# Single swaps in a nanobody against a Planctomicrobium piriforme protein

The target was the protein required for attachment to host cells, from Planctomicrobium piriforme.

Target sequence: MSYRREPRISNDTWILVADRAHAVVYHSIWPELAKLEPVQSLNHPEGSAHRDDVLTDRPGRFAAPGVPMQSGEPQTDFRHRTANDFAVELVDRLEQGRNNNEFGRLIVVAPPLFLGVLRDRYSAPLAKTIVLELDKELAEASTPEIADHVRQHLAEAVATT

Starting nanobody, numbered sequentially rather than by an antibody scheme: QVQLVETGGGLVQAGGSLRLSCAASGNIRSIVAMGWFRQAPGKQRELVAAILSDGFTTYADSVKGRFTISRDNTKGSVYLQMNSLKPEDTAVYYCAALVERPGGGLESYWGRGTQVTVSS

In silico complex, binder last:
């Protein structure tokens, strides 16, 4: 069409705050992000027996007692397989939310290596919803702290985009 | 597309004040953040202050307590009140806006800059 309105992108926004062992999806409203409401907490299957422990004090180091080391594989290989499995679960959940119109915009907060793992899994439509990626370890941060980091990043991103 | 025009720069003695203004035009409804950046000769451009569409503000440590960013919600204008100016505040000041694209993603638009010179 020579002139068409772009479809309105819903201001409903999901913020995924994750590491390789656990994640929380928050809902908020773009662009203010004034209030973050938890939608769902997810834990990696190998850490399922520890998901409550993960919320207590520290991210479980490897919080993955359910992932067998029986293969004799190096610790690095174990962690990559664990991260890939969790990323599949997280992306499936994000795709469900997108398909159900639960958000129009997505913000992803995760450590740098896990961001890379997630990026390998996004469908093209899901990737198009991402307005920001923050390479931060905020899985144990409070919602006000998460919102402040996002806002500070937006303020600074003027120079880099 | 957004166009930004800065005004208010000039020469001032140390301890003095200036107020910079930035007028945005074009697709201003998609602006999510506006801010002021400065670049002194031989230095990298640095953030001075920014304001988000909801009024959240942030400042460089070097200007906290002396500079205030504000916005006029009805006009798409952003202001920088600069008090207690120091010679080290001398720079070209740029207005910038972070704009959300219709198909997703963010992009920046920049004004041409206005010179601020603080004499000792």

All structures and binding effects described here came from computational prediction, not laboratory measurement.

## Round 1

The swap was aspartate in place of Leu52, in the binder's CDR2, and predicted binding worsened. Leucine had rested against target Arg151 and Leu154. Aspartate formed a salt bridge with Arg151 but gave up that packing, and binder Thr58 lost its hydrogen bond to target Gln152. The charge pair apparently could not replace the nonpolar contact.

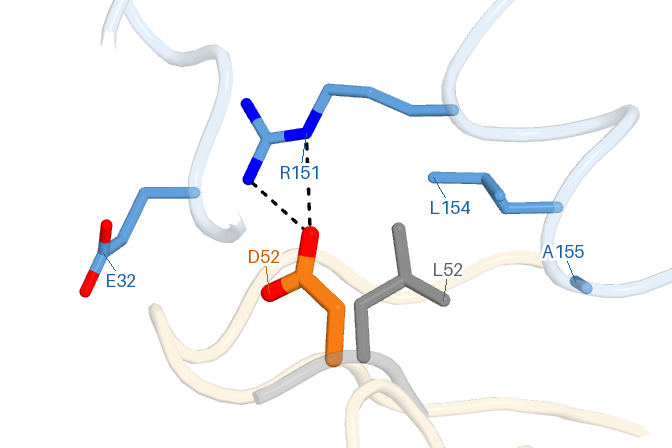
Aspartate (orange) in place of binder Leu52 (gray), with target Glu32, Arg151, Leu154 and Ala155 in blue. Throughout, dashed lines are the polar contacts of just the one model drawn; the text follows the consensus of the predictions, so the two can differ.

## Round 2

Leucine in place of Gly104, in CDR3, greatly improved predicted affinity and was carried forward. Glycine had only grazed target Ile9 and Lys128, and leucine made no lasting contact, so direct packing did not explain the gain.

Elsewhere, binder Asp54 gained hydrogen bonds to the backbone of target Leu33 and Ala34, and binder Phe56 met target Gln152, while binder Glu100 lost its hydrogen bond to target Trp30. Replacing a flexible glycine may have restricted the loop and altered how the nanobody sat.

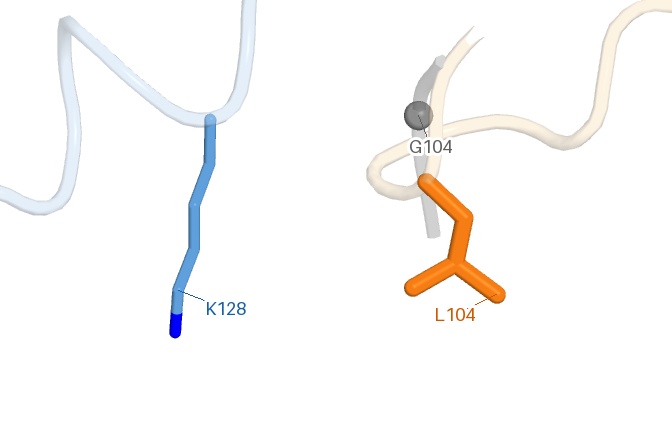
Leucine in place of binder Gly104, with target Lys128.

## Round 3

Leucine in place of Asp54, in CDR2, left the modelled hold looser than that of the best design so far. Leucine touched target Glu32 and Ala34, but could neither bridge to Arg151 nor hydrogen-bond to the Leu33 and Ala34 backbone as aspartate had. Since the side chains are similar in shape, the missing carboxylate was the likely cause.

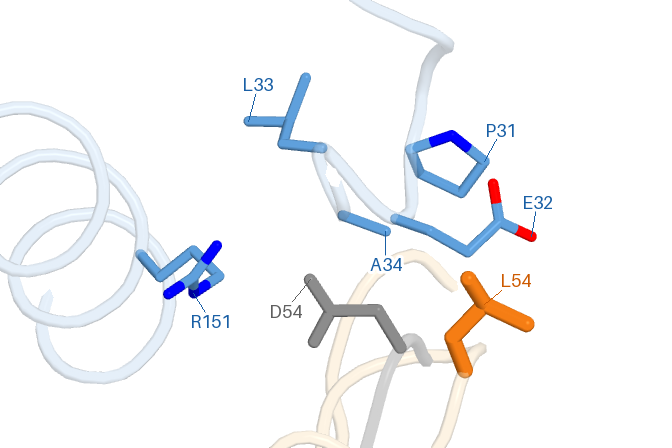
Leucine in place of binder Asp54, with target Glu32, Leu33, Ala34 and Arg151.

## Round 4

The variant with methionine in place of Leu52, in CDR2, lost predicted affinity. Methionine kept target Arg151 and Leu154 but exchanged Ala155 for Glu32. Despite new contacts elsewhere, binder Asp54 lost its bonds to the target backbone, and binder Thr58 its bond to target Gln152. The longer side chain may have unsettled its CDR2 neighbors.

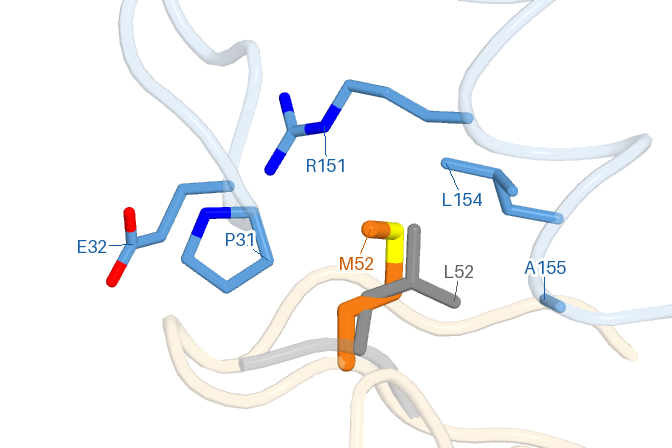
Methionine in place of binder Leu52, with target Glu32, Arg151, Leu154 and Ala155.

## Round 5

With aspartate in place of Leu52, now in the binder carrying Leu104, computed binding was far worse than that of the best design so far. A salt bridge to target Arg151 replaced packing against Arg151, Leu154 and Ala155. Binder Thr58 again lost its hydrogen bond. This time the bonds binder Asp54 had gained in round 2 went too, perhaps explaining the steeper penalty.

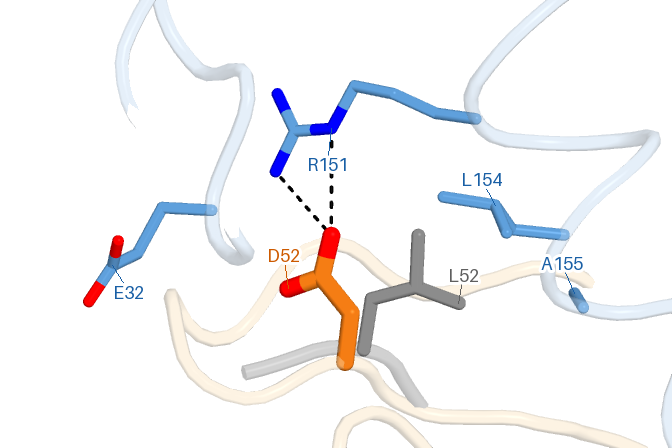
Aspartate in place of binder Leu52, with target Glu32, Arg151, Leu154 and Ala155.

## Round 6

This round tested isoleucine in place of Ala96, in CDR3, and predicted binding held about level. Isoleucine packed against target Val158, which alanine had scarcely reached, but other packing was lost, including that of binder Trp110 with target Ala159. Gains and losses seemed to cancel, and alanine stayed.

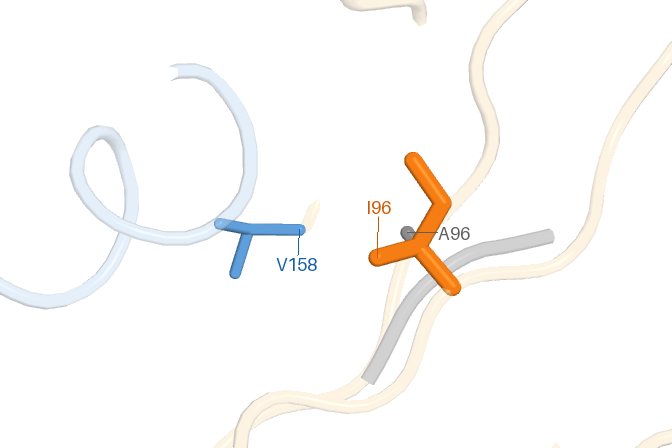
Isoleucine in place of binder Ala96, with target Val158.

## Round 7

Threonine in place of Ser108, in CDR3, left predicted affinity essentially as it was. Threonine preserved the hydroxyl and the hydrogen bond to the backbone of target Val158. It added packing there and a bond to the backbone of target Thr161, with no evident benefit, so serine was retained.

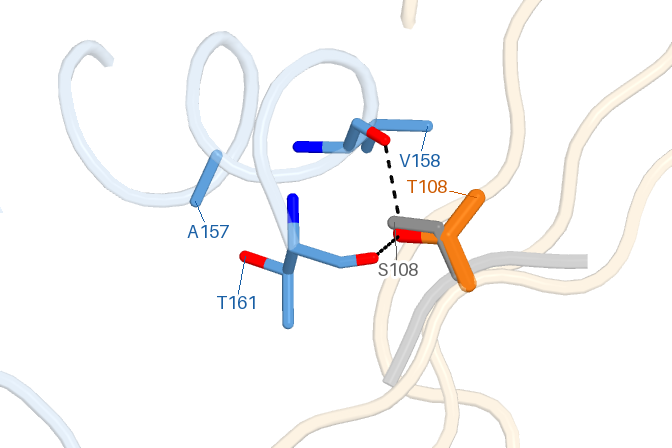
Threonine in place of binder Ser108, with target Ala157, Val158 and Thr161.

## Round 8

Asparagine in place of Thr58, in CDR2, loosened the modelled hold relative to the best design so far. Asparagine still hydrogen-bonded to target Gln152 but no longer packed against it, and binder Asp54 lost its bonds to the target backbone. Threonine's methyl-bearing branch may have provided a fit that the hydrogen bond alone could not.

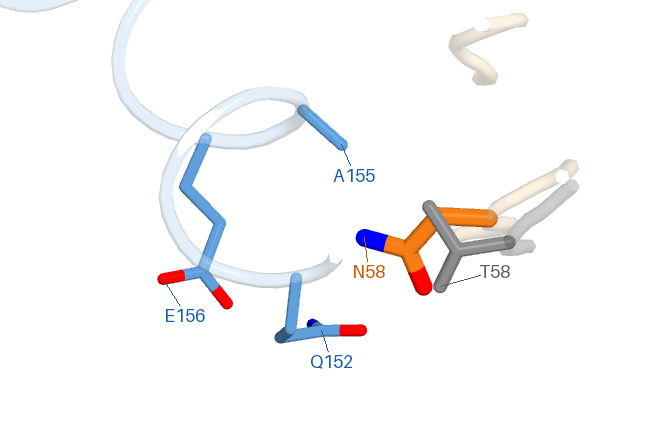
Asparagine in place of binder Thr58, with target Gln152, Ala155 and Glu156.

## Round 9

The binder with tyrosine in place of Leu52 suffered a large loss of predicted affinity. Tyrosine lay against target Arg151 and bonded to its backbone, but abandoned Leu154 and Ala155. Binder Ala50 also parted from target Ala155, and binder Asp54 lost its hydrogen bonds. Taken with aspartate and methionine, this suggested that the site needed leucine's compact shape as well as its nonpolar character.

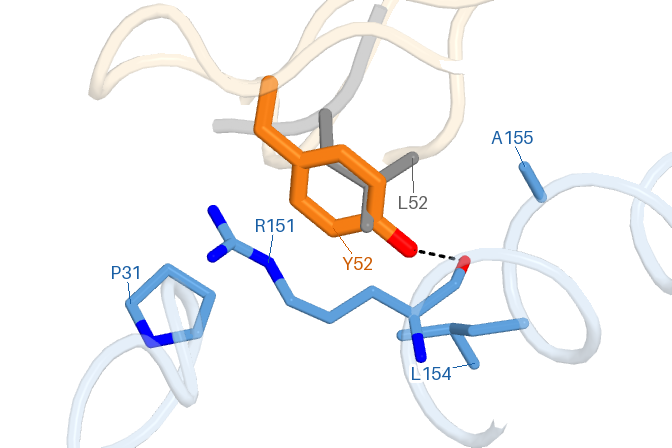
Tyrosine in place of binder Leu52, with target Pro31, Arg151, Leu154 and Ala155.

## Round 10

Predicted binding with valine in place of Glu100, in CDR3, fell far below that of the best design so far. Valine kept contact with target Trp30 and touched Val131, but the salt bridge to Arg105 vanished. New backbone hydrogen bonds from binder Gly103 to target Lys128 and Ile130 did not compensate. The lost charge pair probably mattered, although some packing elsewhere disappeared too.

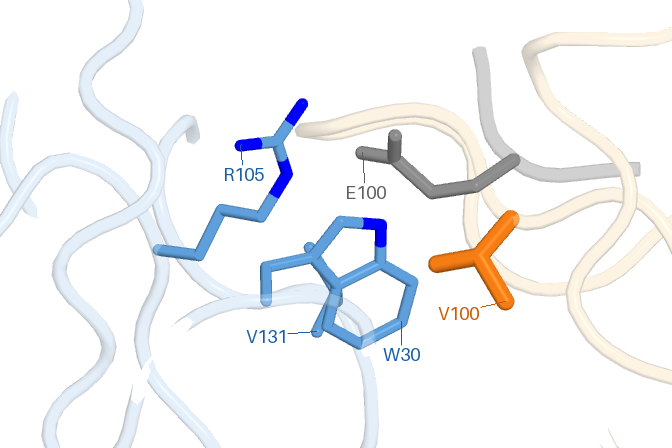
Valine in place of binder Glu100, with target Trp30, Arg105 and Val131.

## Round 11

Here the swap was valine in place of Ala33, in CDR1, and predicted binding improved. Alanine had only brushed target Val158, whereas valine nestled against Leu154, Ala155 and Val158. Its extra methyl groups plausibly filled space along this nonpolar helix face, outweighing the lost contact between binder Ala50 and target Ala155. Val33 joined Leu104 in the best design so far.

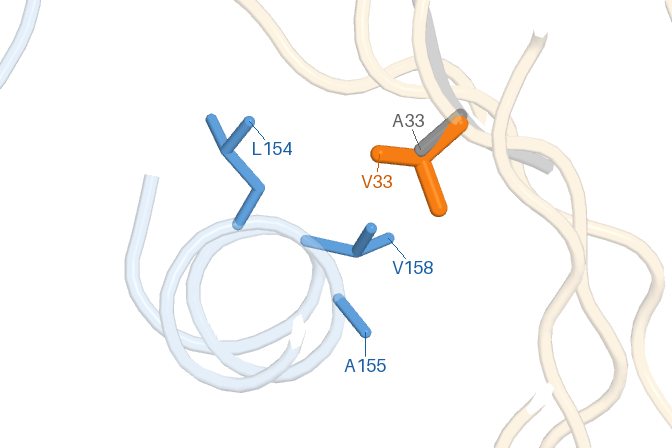
Valine in place of binder Ala33, with target Leu154, Ala155 and Val158.

## Round 12

Isoleucine in place of Leu106, in CDR3, made little difference to computed affinity. The side chain's contact moved from target Val131 to Thr161, and binder Pro102 met target Arg105. This looked like an even trade of packing, and leucine stayed.

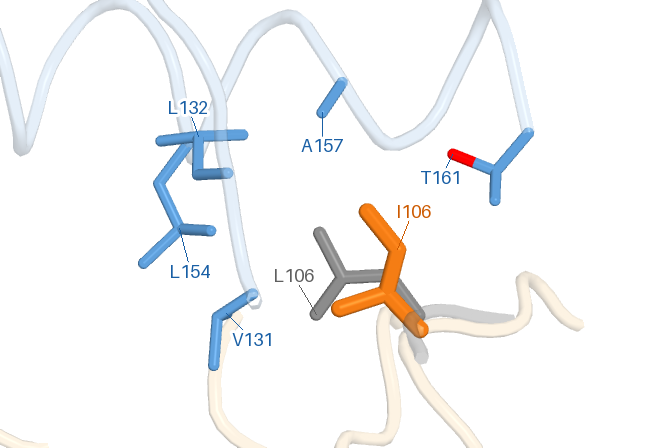
Isoleucine in place of binder Leu106, with target Val131, Leu132 and Thr161.

## Round 13

Glutamine in place of Leu106 left the binder's predicted hold far looser than that of the best design so far. Packing against target Val131 gave way to a hydrogen bond with its backbone, and binder Leu98 lost touch with target Ala157. As isoleucine had been tolerated, polarity was the likely problem: an amide pays a cost for shedding water that a new bond may not recover.

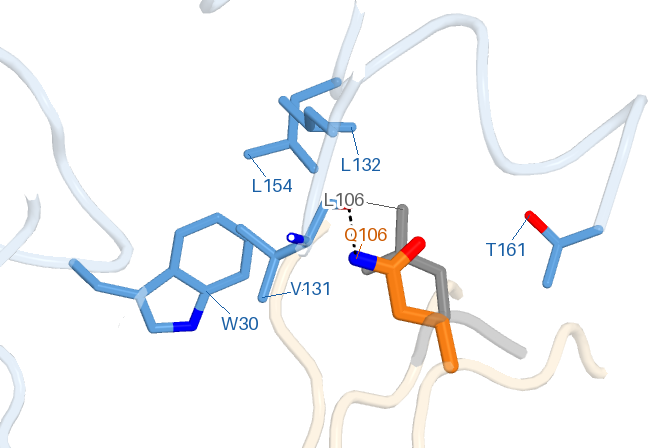
Glutamine in place of binder Leu106, with target Trp30, Val131 and Leu132.

## Round 14

The variant with methionine in place of Leu98, in CDR3, roughly kept its predicted affinity. Methionine still covered target Leu154, Ala157 and Val158 but lost Thr161, which gained a hydrogen bond with binder Ser108. Either hydrophobic side chain seemed to suit this stretch of helix, and the swap was not adopted.

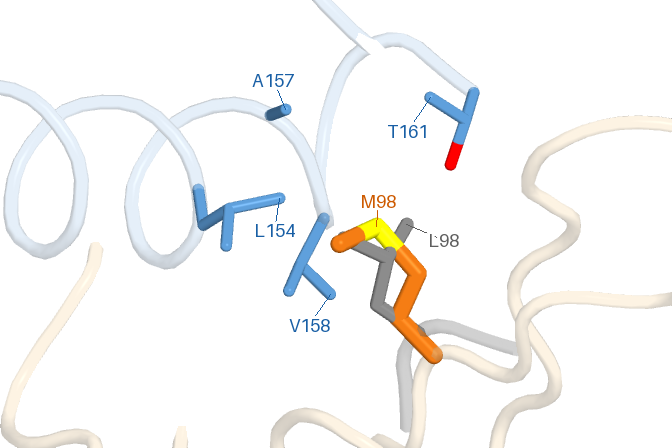
Methionine in place of binder Leu98, with target Leu154, Ala157, Val158 and Thr161.

## Round 15

Modelled binding with tyrosine in place of Phe56, in CDR2, was on par with that of the best design so far. Both rings lay against target Asp148, Arg151 and Gln152. Tyrosine added a hydrogen bond to Gln152, perhaps merely replacing one with water, and phenylalanine remained.

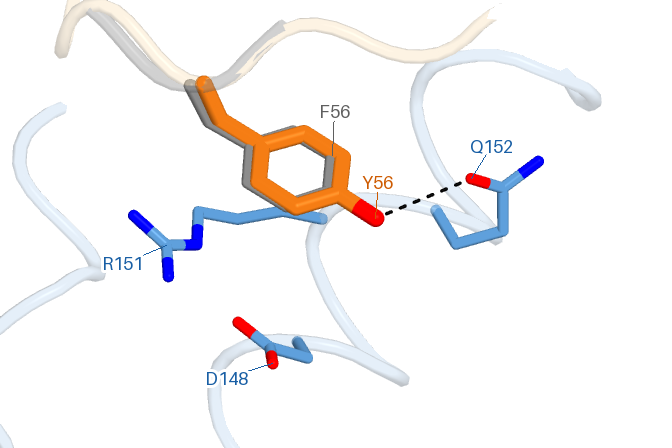
Tyrosine in place of binder Phe56, with target Asp148, Arg151 and Gln152.

## The resulting design

The best design overall carried valine in place of Ala33 and leucine in place of Gly104. It was predicted to bind far better than the starting nanobody, and its interface was modelled with confidence.

Final sequence: QVQLVETGGGLVQAGGSLRLSCAASGNIRSIVVMGWFRQAPGKQRELVAAILSDGFTTYADSVKGRFTISRDNTKGSVYLQMNSLKPEDTAVYYCAALVERPGLGLESYWGRGTQVTVSS

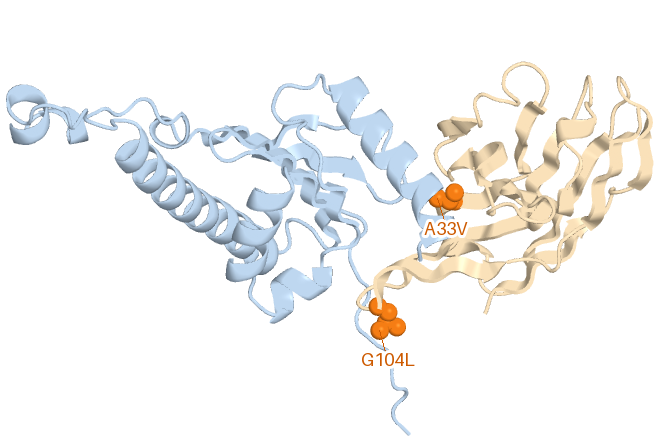
The whole final complex, with the target pale blue, the binder pale orange, and binder Val33 and Leu104 as orange spheres.

## What this target wants from a binder

The predictions favored nonpolar cover for the target helix from Leu154 to Ala159, supplied by binder Val33, Leu52 and Leu98 alongside the untested framework residues Phe37 and Trp110. Position 52 preferred leucine to every alternative tried, while 98 also accepted methionine. Nearby, 106 took leucine or isoleucine, and 56 took phenylalanine or tyrosine.

Around that patch, they favored acidic side chains at binder 54 and 100, paired with target Arg151 and Arg105 respectively, and threonine at 58 against target Gln152. Leucine was strongly preferred to glycine at binder 104, probably through an indirect effect.

They argued against removing those acids, changing the shape or charge at 52, or making 106 polar. New hydrogen bonds or salt bridges at 52 and 106 did not make up for the hydrophobic packing they displaced.